# Reading the interface of a minibinder on a Leishmania kinase regulatory subunit

A glutamate on a loop marks this site, placing a negative charge beside a patch of β-sheet made of aliphatic and aromatic side chains. The target is the cyclin-dependent kinases regulatory subunit of Leishmania mexicana, and the binder is a helical minibinder of 81 residues. All structures and effects on binding here are computed from predicted interfaces, not measured.

Target sequence: MPAKPAQDFFSLDANGQREALIIIKKLQCKILYSDKYYDDMFEYRHVILPKDLARLVPTSRLMSEMEWRQLGVQQSQGWVHYMIHKPEPHVLLFKRPRT

Starting binder: MSLIEKVFKEVREDPEMDEDVRKRLLNLMEKIASGNGVLSESGIEDDKSKMKYYRGLFRFLKALEKEEPELFKELEEKQDQ

Predicted complex (target, then binder):
């Protein structure tokens, strides 16, 4: 029976989230943002969170815009977290329609 | 030229990609395209190299999803195990 020792940010209680937000703010400047890349329909980007933030990322579901902003990601609106890279969940994968 | 082959060509020919990174990425792409690949940690520590690696990888995966959807589905299923 798997024990669930690690909790992502959104499963933490209020005190846990408060402590995590201090860490997120401290490491926010270390978040890496890729250049955009494209197909016919979408533009894409990946965002790499520092490894110290990796435990905070849900590994079995995608995040809403409000949620990934809470983890410190700062980018324009309309980006959709569309796929989980399971070996490295702190590498966040985003897409949005081309303008 | 297929989207998959375009990504292979772009990775092979990127003059700014570190050769070790190119070799690791091409090896993974080749294994996935032949049905023998599994996604894993990149093992790359340099930030600029990470960015090039993931751009190539995720462009390859999108091309795979479009042109070889059964291989893509098999790859995803391995990740859920």
């Amino acid at each position: 029976m798997p024990a669930k020792p690690a909790q992502d940010f959104f499963s933490l209680d209020a005190n846990g989230q408060r402590e995590a937000l201090i860490i997120i703010k401290k490491l926010q400047c270390k978040i890496l943002y890729s250049d955009k890349y494209y197909d016919d329909m979408f533009e894409y980007r990946h965002v790499i969170l520092p490894k110290d933030l990796a435990r905070l990322v849900p590994t079995s579901r995608l995040m809403s815009e409000m949620e990934w902003r809470q983890l410190g990601v700062q980018q324009s609106q309309g980006w959709v977290h569309y796929m989980i890279h399971k070996p490295e969940p702190h590498v966040l994968l985003f897409k949005r329609p081309r303008t | 030229m297929s989207l998959i082959e375009k990504v292979f060509k772009e990775v092979r020919e990127d003059p700014e990609m570190d050769e070790d990174v190119r070799k690791r990425l091409l090896n993974l792409m080749e294994k996935i395209a032949s049905g023998n690949g599994v996604l894993s940690e990149s093992g790359i520590e340099d930030d600029k190299s990470k960015m090039k690696y993931y751009r190539g990888l995720f462009r390859f995966l999108k091309a795979l999803e479009k042109e070889e959807p059964e291989l893509f589905k098999e790859l995803e299923e391995k990740q859920d195990q």

The binder lays helix 3 across the sheet. Its Tyr54 hydrogen-bonds to that glutamate, target Glu88, with binder Met51 and Phe58 a turn away on either side. Each trial changes the running best, initially the starting binder, and is ranked against it.

## 1. Ser40→Tyr/Glu41→His

The predicted result of Ser40→Tyr/Glu41→His is a large loss of binding. Both positions lie in a binder loop, where Ser40 grazes target His85, Pro87 and Glu88, and Glu41 rests against the latter two. The variant cannot be placed reliably on the target. A tyrosine may be too bulky here, but either change could be responsible.

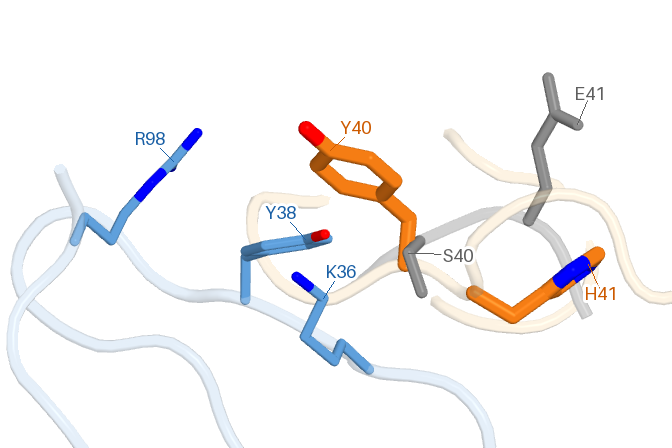
Ser40→Tyr/Glu41→His with the old binder laid onto the new pose, showing old side chains in gray, new ones in orange, and target Lys36, Tyr38 and Arg98 in blue. Only one of the repeated predictions is pictured each time, with dashes for its possible hydrogen bonds; the text goes by what most predictions agree on, which may be fewer bonds.

## 2. Glu41→Asn/Gln79→Phe

With Glu41→Asn/Gln79→Phe, modelled binding weakens. Binder Asn41 gives up target Pro87 but hydrogen-bonds to Glu88, and Phe79 in helix 4 makes a backbone hydrogen bond to target Lys86. Salt bridges appear elsewhere, yet binder Tyr54 loses target Ile48 and binder Phe58 loses target Val91. The added polar contacts may be poor payment for that hydrophobic packing.

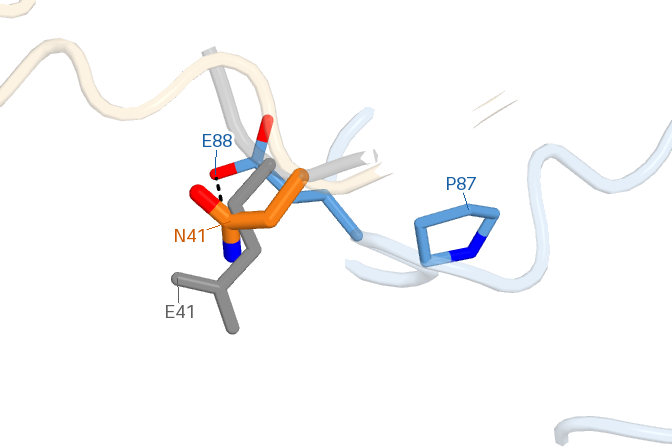
Glu41→Asn beside target Pro87 and Glu88.

## 3. Tyr54→Leu/Arg55→Lys

In the Tyr54→Leu/Arg55→Lys variant, the binder's predicted hold is about the same. Leucine keeps the tyrosine's contacts with target His46, Ile48 and Val91 but has no hydroxyl for Glu88. Lysine lies against target Tyr37, as arginine does. Target Glu88 also loses its backbone hydrogen bond from binder Ser42, though a new salt bridge with binder Lys50 may compensate.

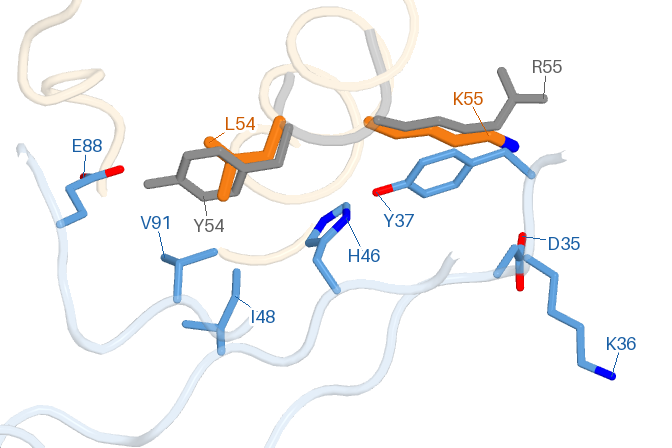
Tyr54→Leu/Arg55→Lys among target Tyr37, His46, Ile48, Glu88 and Val91.

## 4. Tyr54→Leu

Introduced alone, Tyr54→Leu gives a computed affinity that is severely compromised. No trustworthy docking remains to inspect. Losing the ring and its hydrogen bond to target Glu88 is a plausible cost, but the same leucine is tolerated alongside Lys55 in trial 3, and the contacts do not explain the difference.

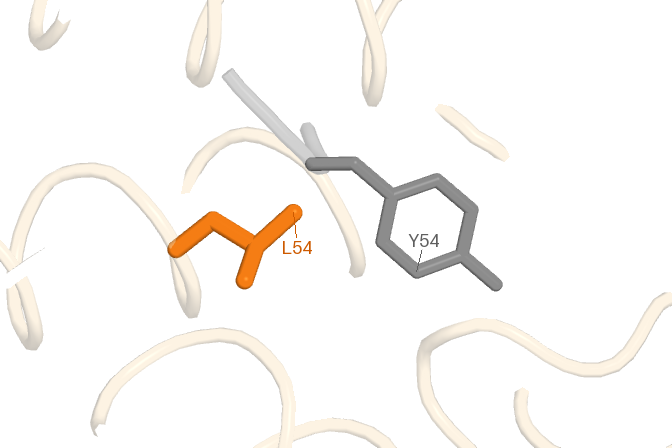
Tyr54→Leu with the old binder laid onto the new pose, and no target residue near enough to draw.

## 5. Asp47→Tyr

Asp47→Tyr is worth a look, because it greatly impairs predicted binding. The aspartate, in helix 3, sits against target Leu32. An aromatic ring might seem a natural partner for leucine, yet the variant finds no dependable position on the target. Perhaps this edge of the site cannot accommodate so large and rigid a group.

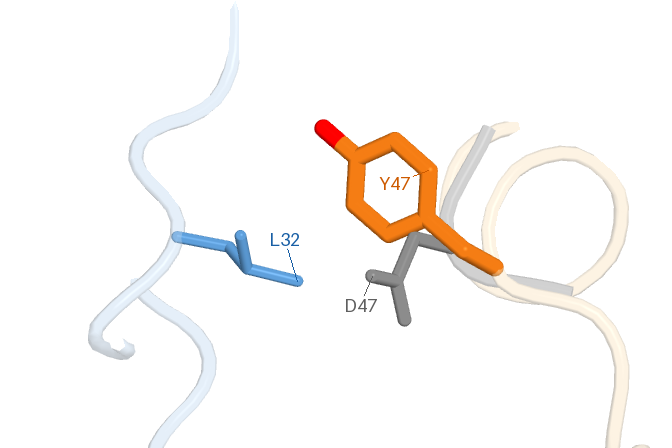
Asp47→Tyr with target Leu32.

## 6. Phe58→His/Lys62→Asn

The computed call for Phe58→His/Lys62→Asn is essentially no change. Binder His58 keeps target Leu93 but leaves His85 and Val91, instead touching Tyr44 and hydrogen-bonding to Tyr37 and Tyr82. Binder Asn62 retains the lysine's contact with target Tyr44 and adds a hydrogen bond to Tyr82. A flat result from a pair can mean two neutral changes or two that cancel.

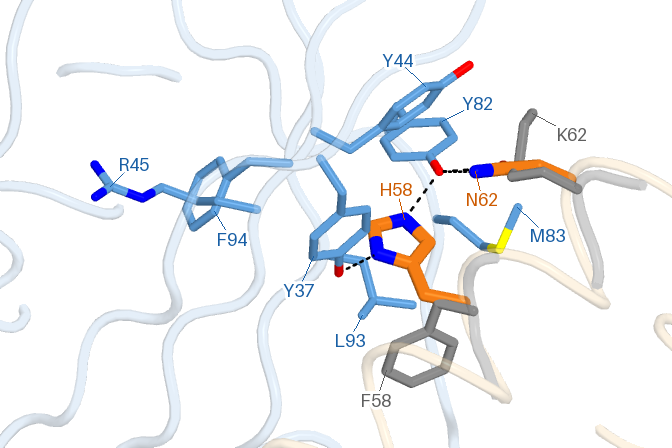
Phe58→His/Lys62→Asn with target Tyr37, Tyr44, Tyr82 and Leu93.

## 7. Arg55→Phe/Phe58→Tyr

With Arg55→Phe/Phe58→Tyr, binding is expected to weaken sharply. Beforehand, binder Arg55 lies along target Tyr37, and Phe58 nestles against target His85, Val91 and Leu93. Afterwards the placement is too uncertain to read. A hydroxyl forced into a greasy patch or a stiff ring at position 55 could each be the cause.

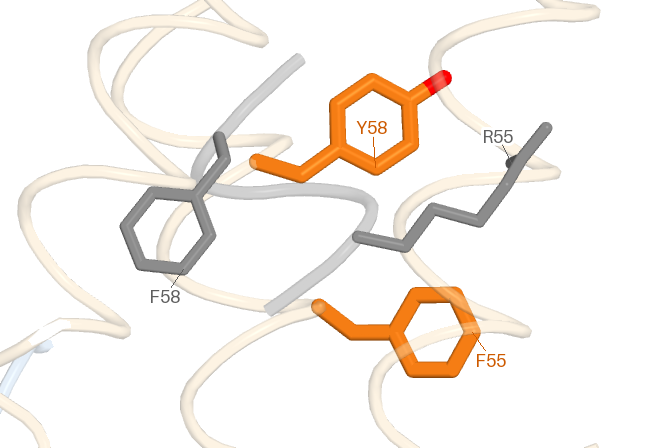
Arg55→Phe/Phe58→Tyr with the old binder laid onto the new pose, and no target residue within drawing range.

## 8. Arg55→Lys/Asp80→Ser

In the Arg55→Lys/Asp80→Ser variant, the modelled hold is roughly unchanged. Lysine preserves the contact with target Tyr37, while serine drops the salt bridge from helix 4 to target Lys86. That bridge appears dispensable, as ion pairs often are when water competes for them.

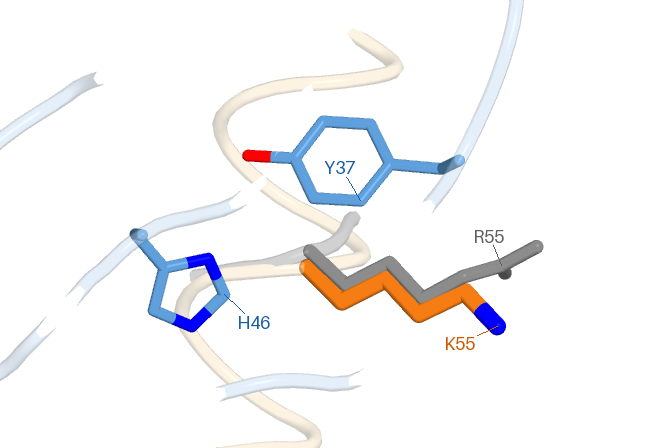
Arg55→Lys near target Tyr37 and His46.

## 9. Lys62→Asn

On its own, Lys62→Asn gives a predicted affinity that is greatly improved. The lysine touches only target Tyr44, whereas the shorter asparagine also meets Tyr82 and hydrogen-bonds to it. Binder Met51 and Phe58 now reach target His46, and binder Phe72 reaches target Met83, suggesting a snugger fit overall. Asn62 is carried forward in the new running best.

This also clarifies trial 6, which differs only by having His58. The histidine evidently cancels the benefit, probably because phenylalanine better suits the hydrophobic surface around target Val91.

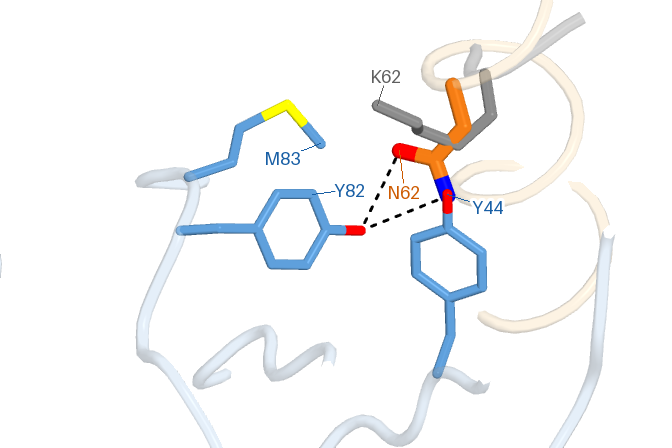
Lys62→Asn with target Tyr44, Tyr82 and Met83.

## 10. Asp47→Gln

Asp47→Gln is informative because it hardly moves computed binding. Glutamine still leans on target Leu32, although binder Met51 slips off target His46. The negative charge at position 47 seems unnecessary, which points to size or shape as the trouble with tyrosine in trial 5.

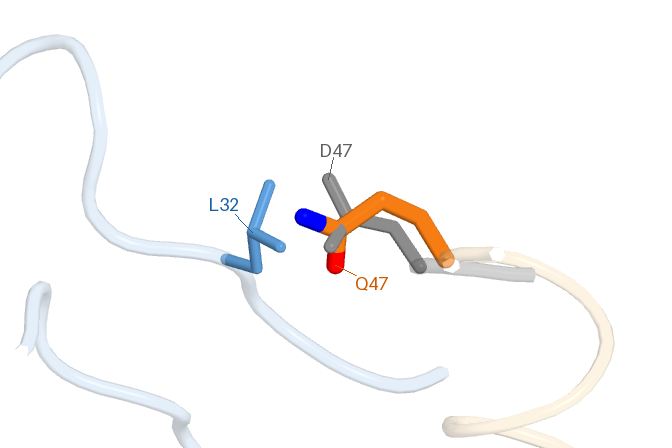
Asp47→Gln next to target Leu32.

## 11. Tyr54→Gln/Phe72→Met

The prediction for Tyr54→Gln/Phe72→Met is no real change. Binder Gln54 gives up target Ile48 and Val91 but hydrogen-bonds to His46 and Glu88. Binder Met72 only brushes target Met83, and the binder loop loses contacts with target Pro87 and Glu88. An amide can both donate and accept hydrogen bonds, which may offset the lost packing.

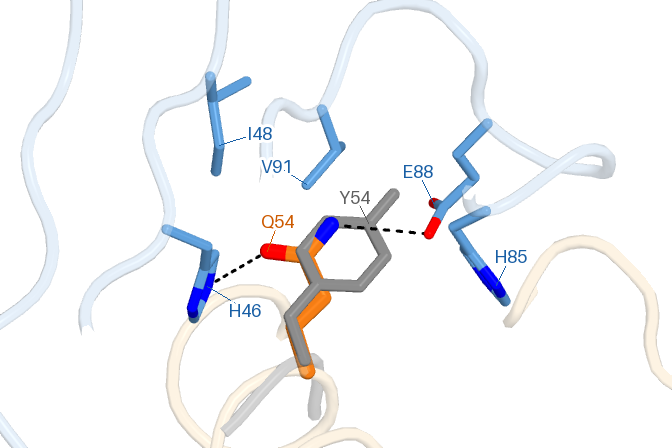
Tyr54→Gln among target His46, Ile48, His85, Glu88 and Val91.

## 12. Leu3→Gln/Lys50→Arg

With Leu3→Gln/Lys50→Arg, predicted binding improves slightly. Position 3, in helix 1, has no consistent target contact on either side of this comparison. Binder Arg50 skims target Leu32 as well as the Ile48 that lysine skims. These contacts do not explain the gain, and neither change can take the credit alone. Both join the running best.

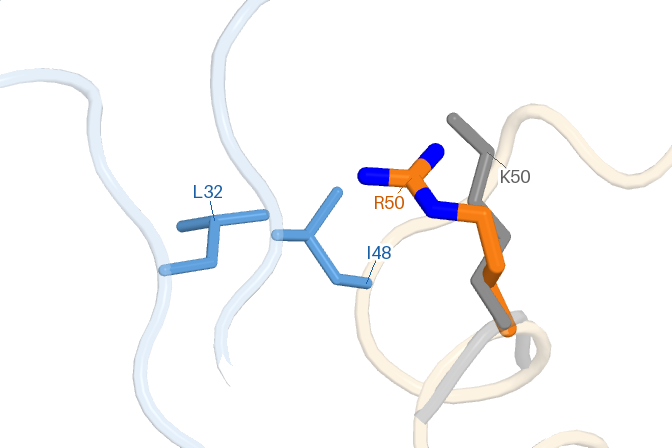
Lys50→Arg with target Leu32 and Ile48.

## 13. Asp47→Gln/Arg55→Lys

In the Asp47→Gln/Arg55→Lys variant, the expected hold stays about level. Glutamine makes only glancing contact with target Leu32, and lysine stays on target Tyr37. Binder Glu41 and Phe58 pick up target Pro87 and Tyr37 respectively, while binder Met51 loses target Tyr33. These look like minor adjustments around two mild substitutions, and neither change is kept from this trial.

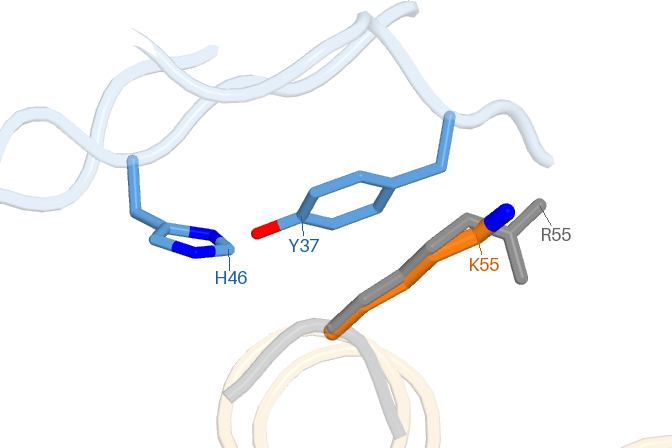
Arg55→Lys beside target Tyr37 and His46.

## 14. Glu41→Asn/Tyr54→Ser

Together, Glu41→Asn/Tyr54→Ser give a modelled affinity that is compromised. Asparagine removes a negative charge near target Glu88, which in principle should help. Serine, however, reaches only target His46, abandoning Ile48, Glu88 and Val91, and binder Ser42 loses its backbone hydrogen bond to Glu88. The small side chain is an obvious suspect, but Asn41 also features in the loss in trial 2.

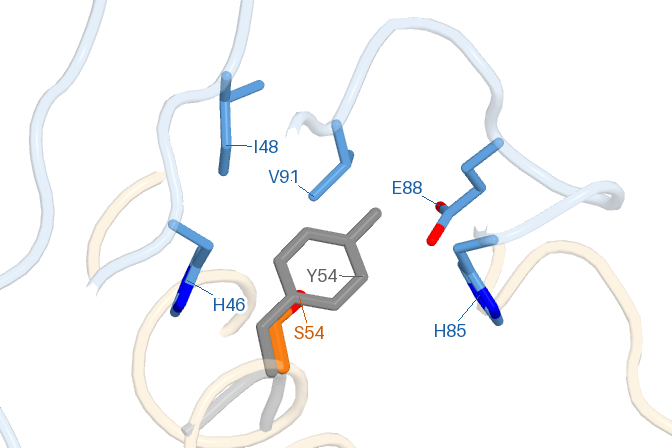
Tyr54→Ser with target His46, Ile48, His85, Glu88 and Val91.

## 15. Tyr54→Glu

Tyr54→Glu deserves attention because it impairs predicted binding. The glutamate hydrogen-bonds to target His46, but sheds the hydrophobic contacts and sets its charge close to target Glu88. The similarly shaped glutamine in trial 11 bonds to Glu88 and is tolerated. Repulsion is therefore a likely cause, although the two variants also differ elsewhere.

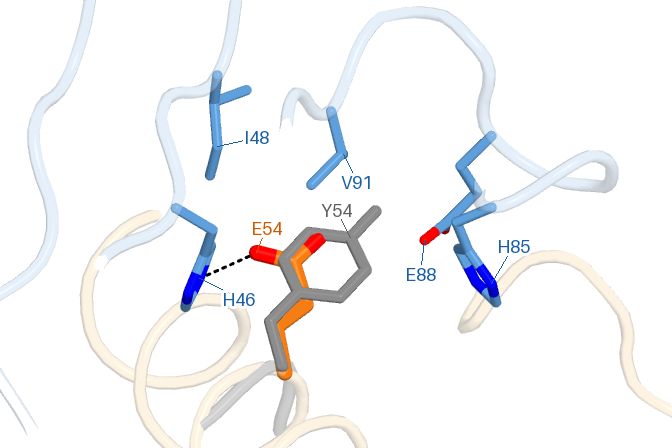
Tyr54→Glu amid target His46, Ile48, His85, Glu88 and Val91.

## 16. Arg55→Lys/Arg59→Leu

The computed call for Arg55→Lys/Arg59→Leu is a slight gain. Both binder positions touch target Tyr37 before and after, and binder Met51 loses target Tyr33. Leucine may offer the Tyr37 ring a better nonpolar surface than a flexible, charged arginine does. Earlier pairs containing Lys55 are neutral, but no variant isolates Leu59. Both changes enter the running best.

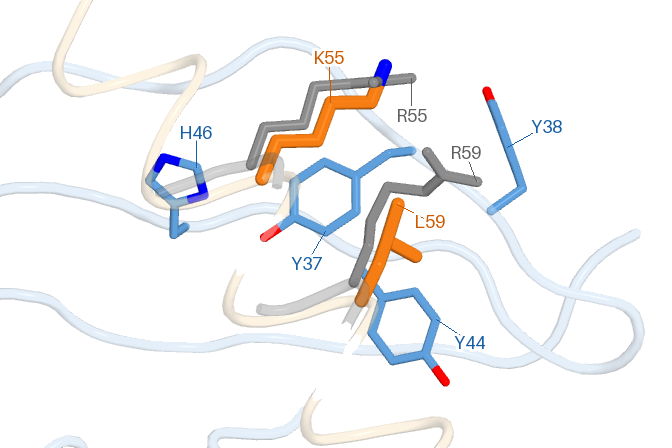
Arg55→Lys/Arg59→Leu with target Tyr37, Tyr38, Tyr44 and His46.

## 17. Lys55→Val/Leu61→Tyr

With Lys55→Val/Leu61→Tyr, binding is predicted to weaken. Valine still touches target Tyr37. Tyrosine keeps the leucine's contact with target Met83 and adds a hydrogen bond to His85, but binder Leu39 loses that same histidine. The ring may disturb the binder loop, or β-branched valine may sit poorly in helix 3.

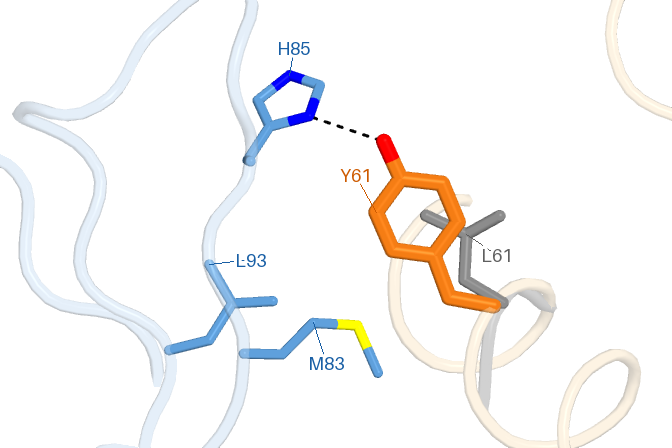
Leu61→Tyr near target Met83, His85 and Leu93.

## 18. Tyr54→Asn/Lys55→Val

In the Tyr54→Asn/Lys55→Val variant, the modelled hold is far weaker. The binder docks differently, and both positions leave their usual partners. Its Asn54 now hydrogen-bonds to target Gln17 and Gln70 and touches Leu21, while its Val55 meets target Gln70. These contacts probably reflect loss of the original fit, since the pair removes a central ring and installs two poor helix formers.

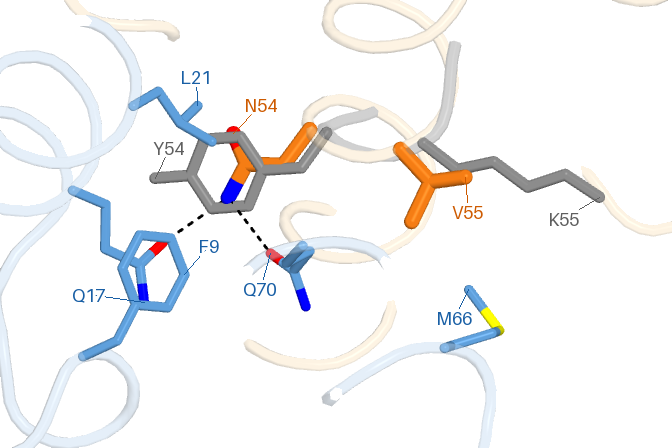
Tyr54→Asn/Lys55→Val with the old binder laid onto the new pose, alongside target Phe9, Gln17, Leu21, Met66 and Gln70.

## 19. Leu59→Trp

Introduced into the binder, Leu59→Trp lowers the predicted affinity. Tryptophan stays on target Tyr37 and adds a hydrogen bond to the backbone of target Tyr38. Elsewhere, binder Met51 trades target His46 for Tyr33, binder Phe58 gains target Tyr37, and binder Leu61 loses target Met83. The bulky indole may nudge the helix out of its better seating.

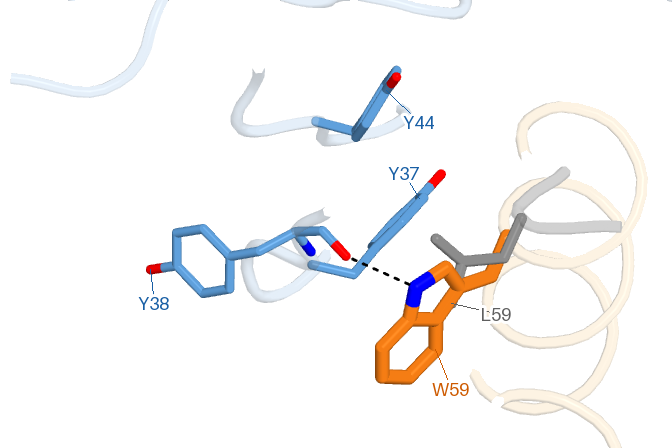
Leu59→Trp with target Tyr37, Tyr38 and Tyr44.

## What this target wants from a binder

The overall best comes from trial 16 and carries Leu3→Gln/Lys50→Arg/Arg55→Lys/Arg59→Leu/Lys62→Asn. Its predicted binding is far better than the starting binder's, and its interface is modelled with confidence. In this complex binder Gln3 hydrogen-bonds to target Asp40, a contact not seen consistently in trial 12.

Final binder: MSQIEKVFKEVREDPEMDEDVRKRLLNLMEKIASGNGVLSESGIEDDKSRMKYYKGLFLFLNALEKEEPELFKELEEKQDQ

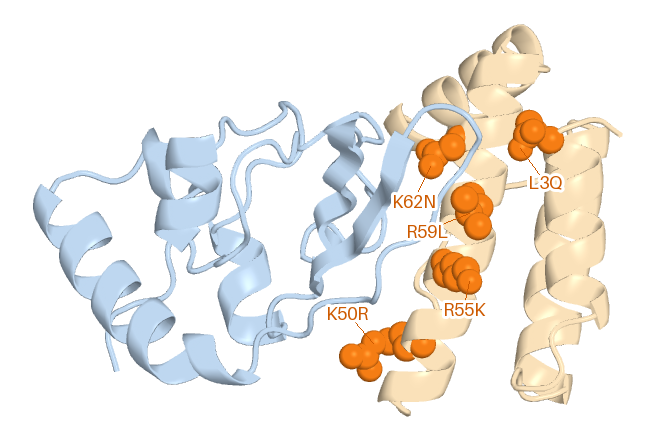
The whole final complex, with the target in pale blue, the binder in pale orange, and side chains that differ from the start as orange spheres.

The predictions favor an interface carried by helix 3, with binder Met51, Tyr54 and Phe58 covering target His46, Ile48, Val91 and Leu93. Phenylalanine is preferred to histidine at 58. Tyrosine is the dependable choice at 54, combining packing with a hydrogen bond to target Glu88, while leucine and glutamine break even only in variants with a second change. The clearest gain is at binder position 62, where a short, neutral amide bonds to target Tyr82.

Around that core, the predictions favor lysine or arginine at binder position 55 and a moderately sized side chain such as leucine at 59, both against target Tyr37. The charges on binder Asp47 and Asp80 appear optional. The trials argue against an acid or a very short side chain at 54, against large rings at 47 and 59 and, less certainly, against extra bulk in the binder loop facing target Pro87 and Glu88. Several variants gain a hydrogen bond while losing predicted binding, so check what packing each new polar contact costs.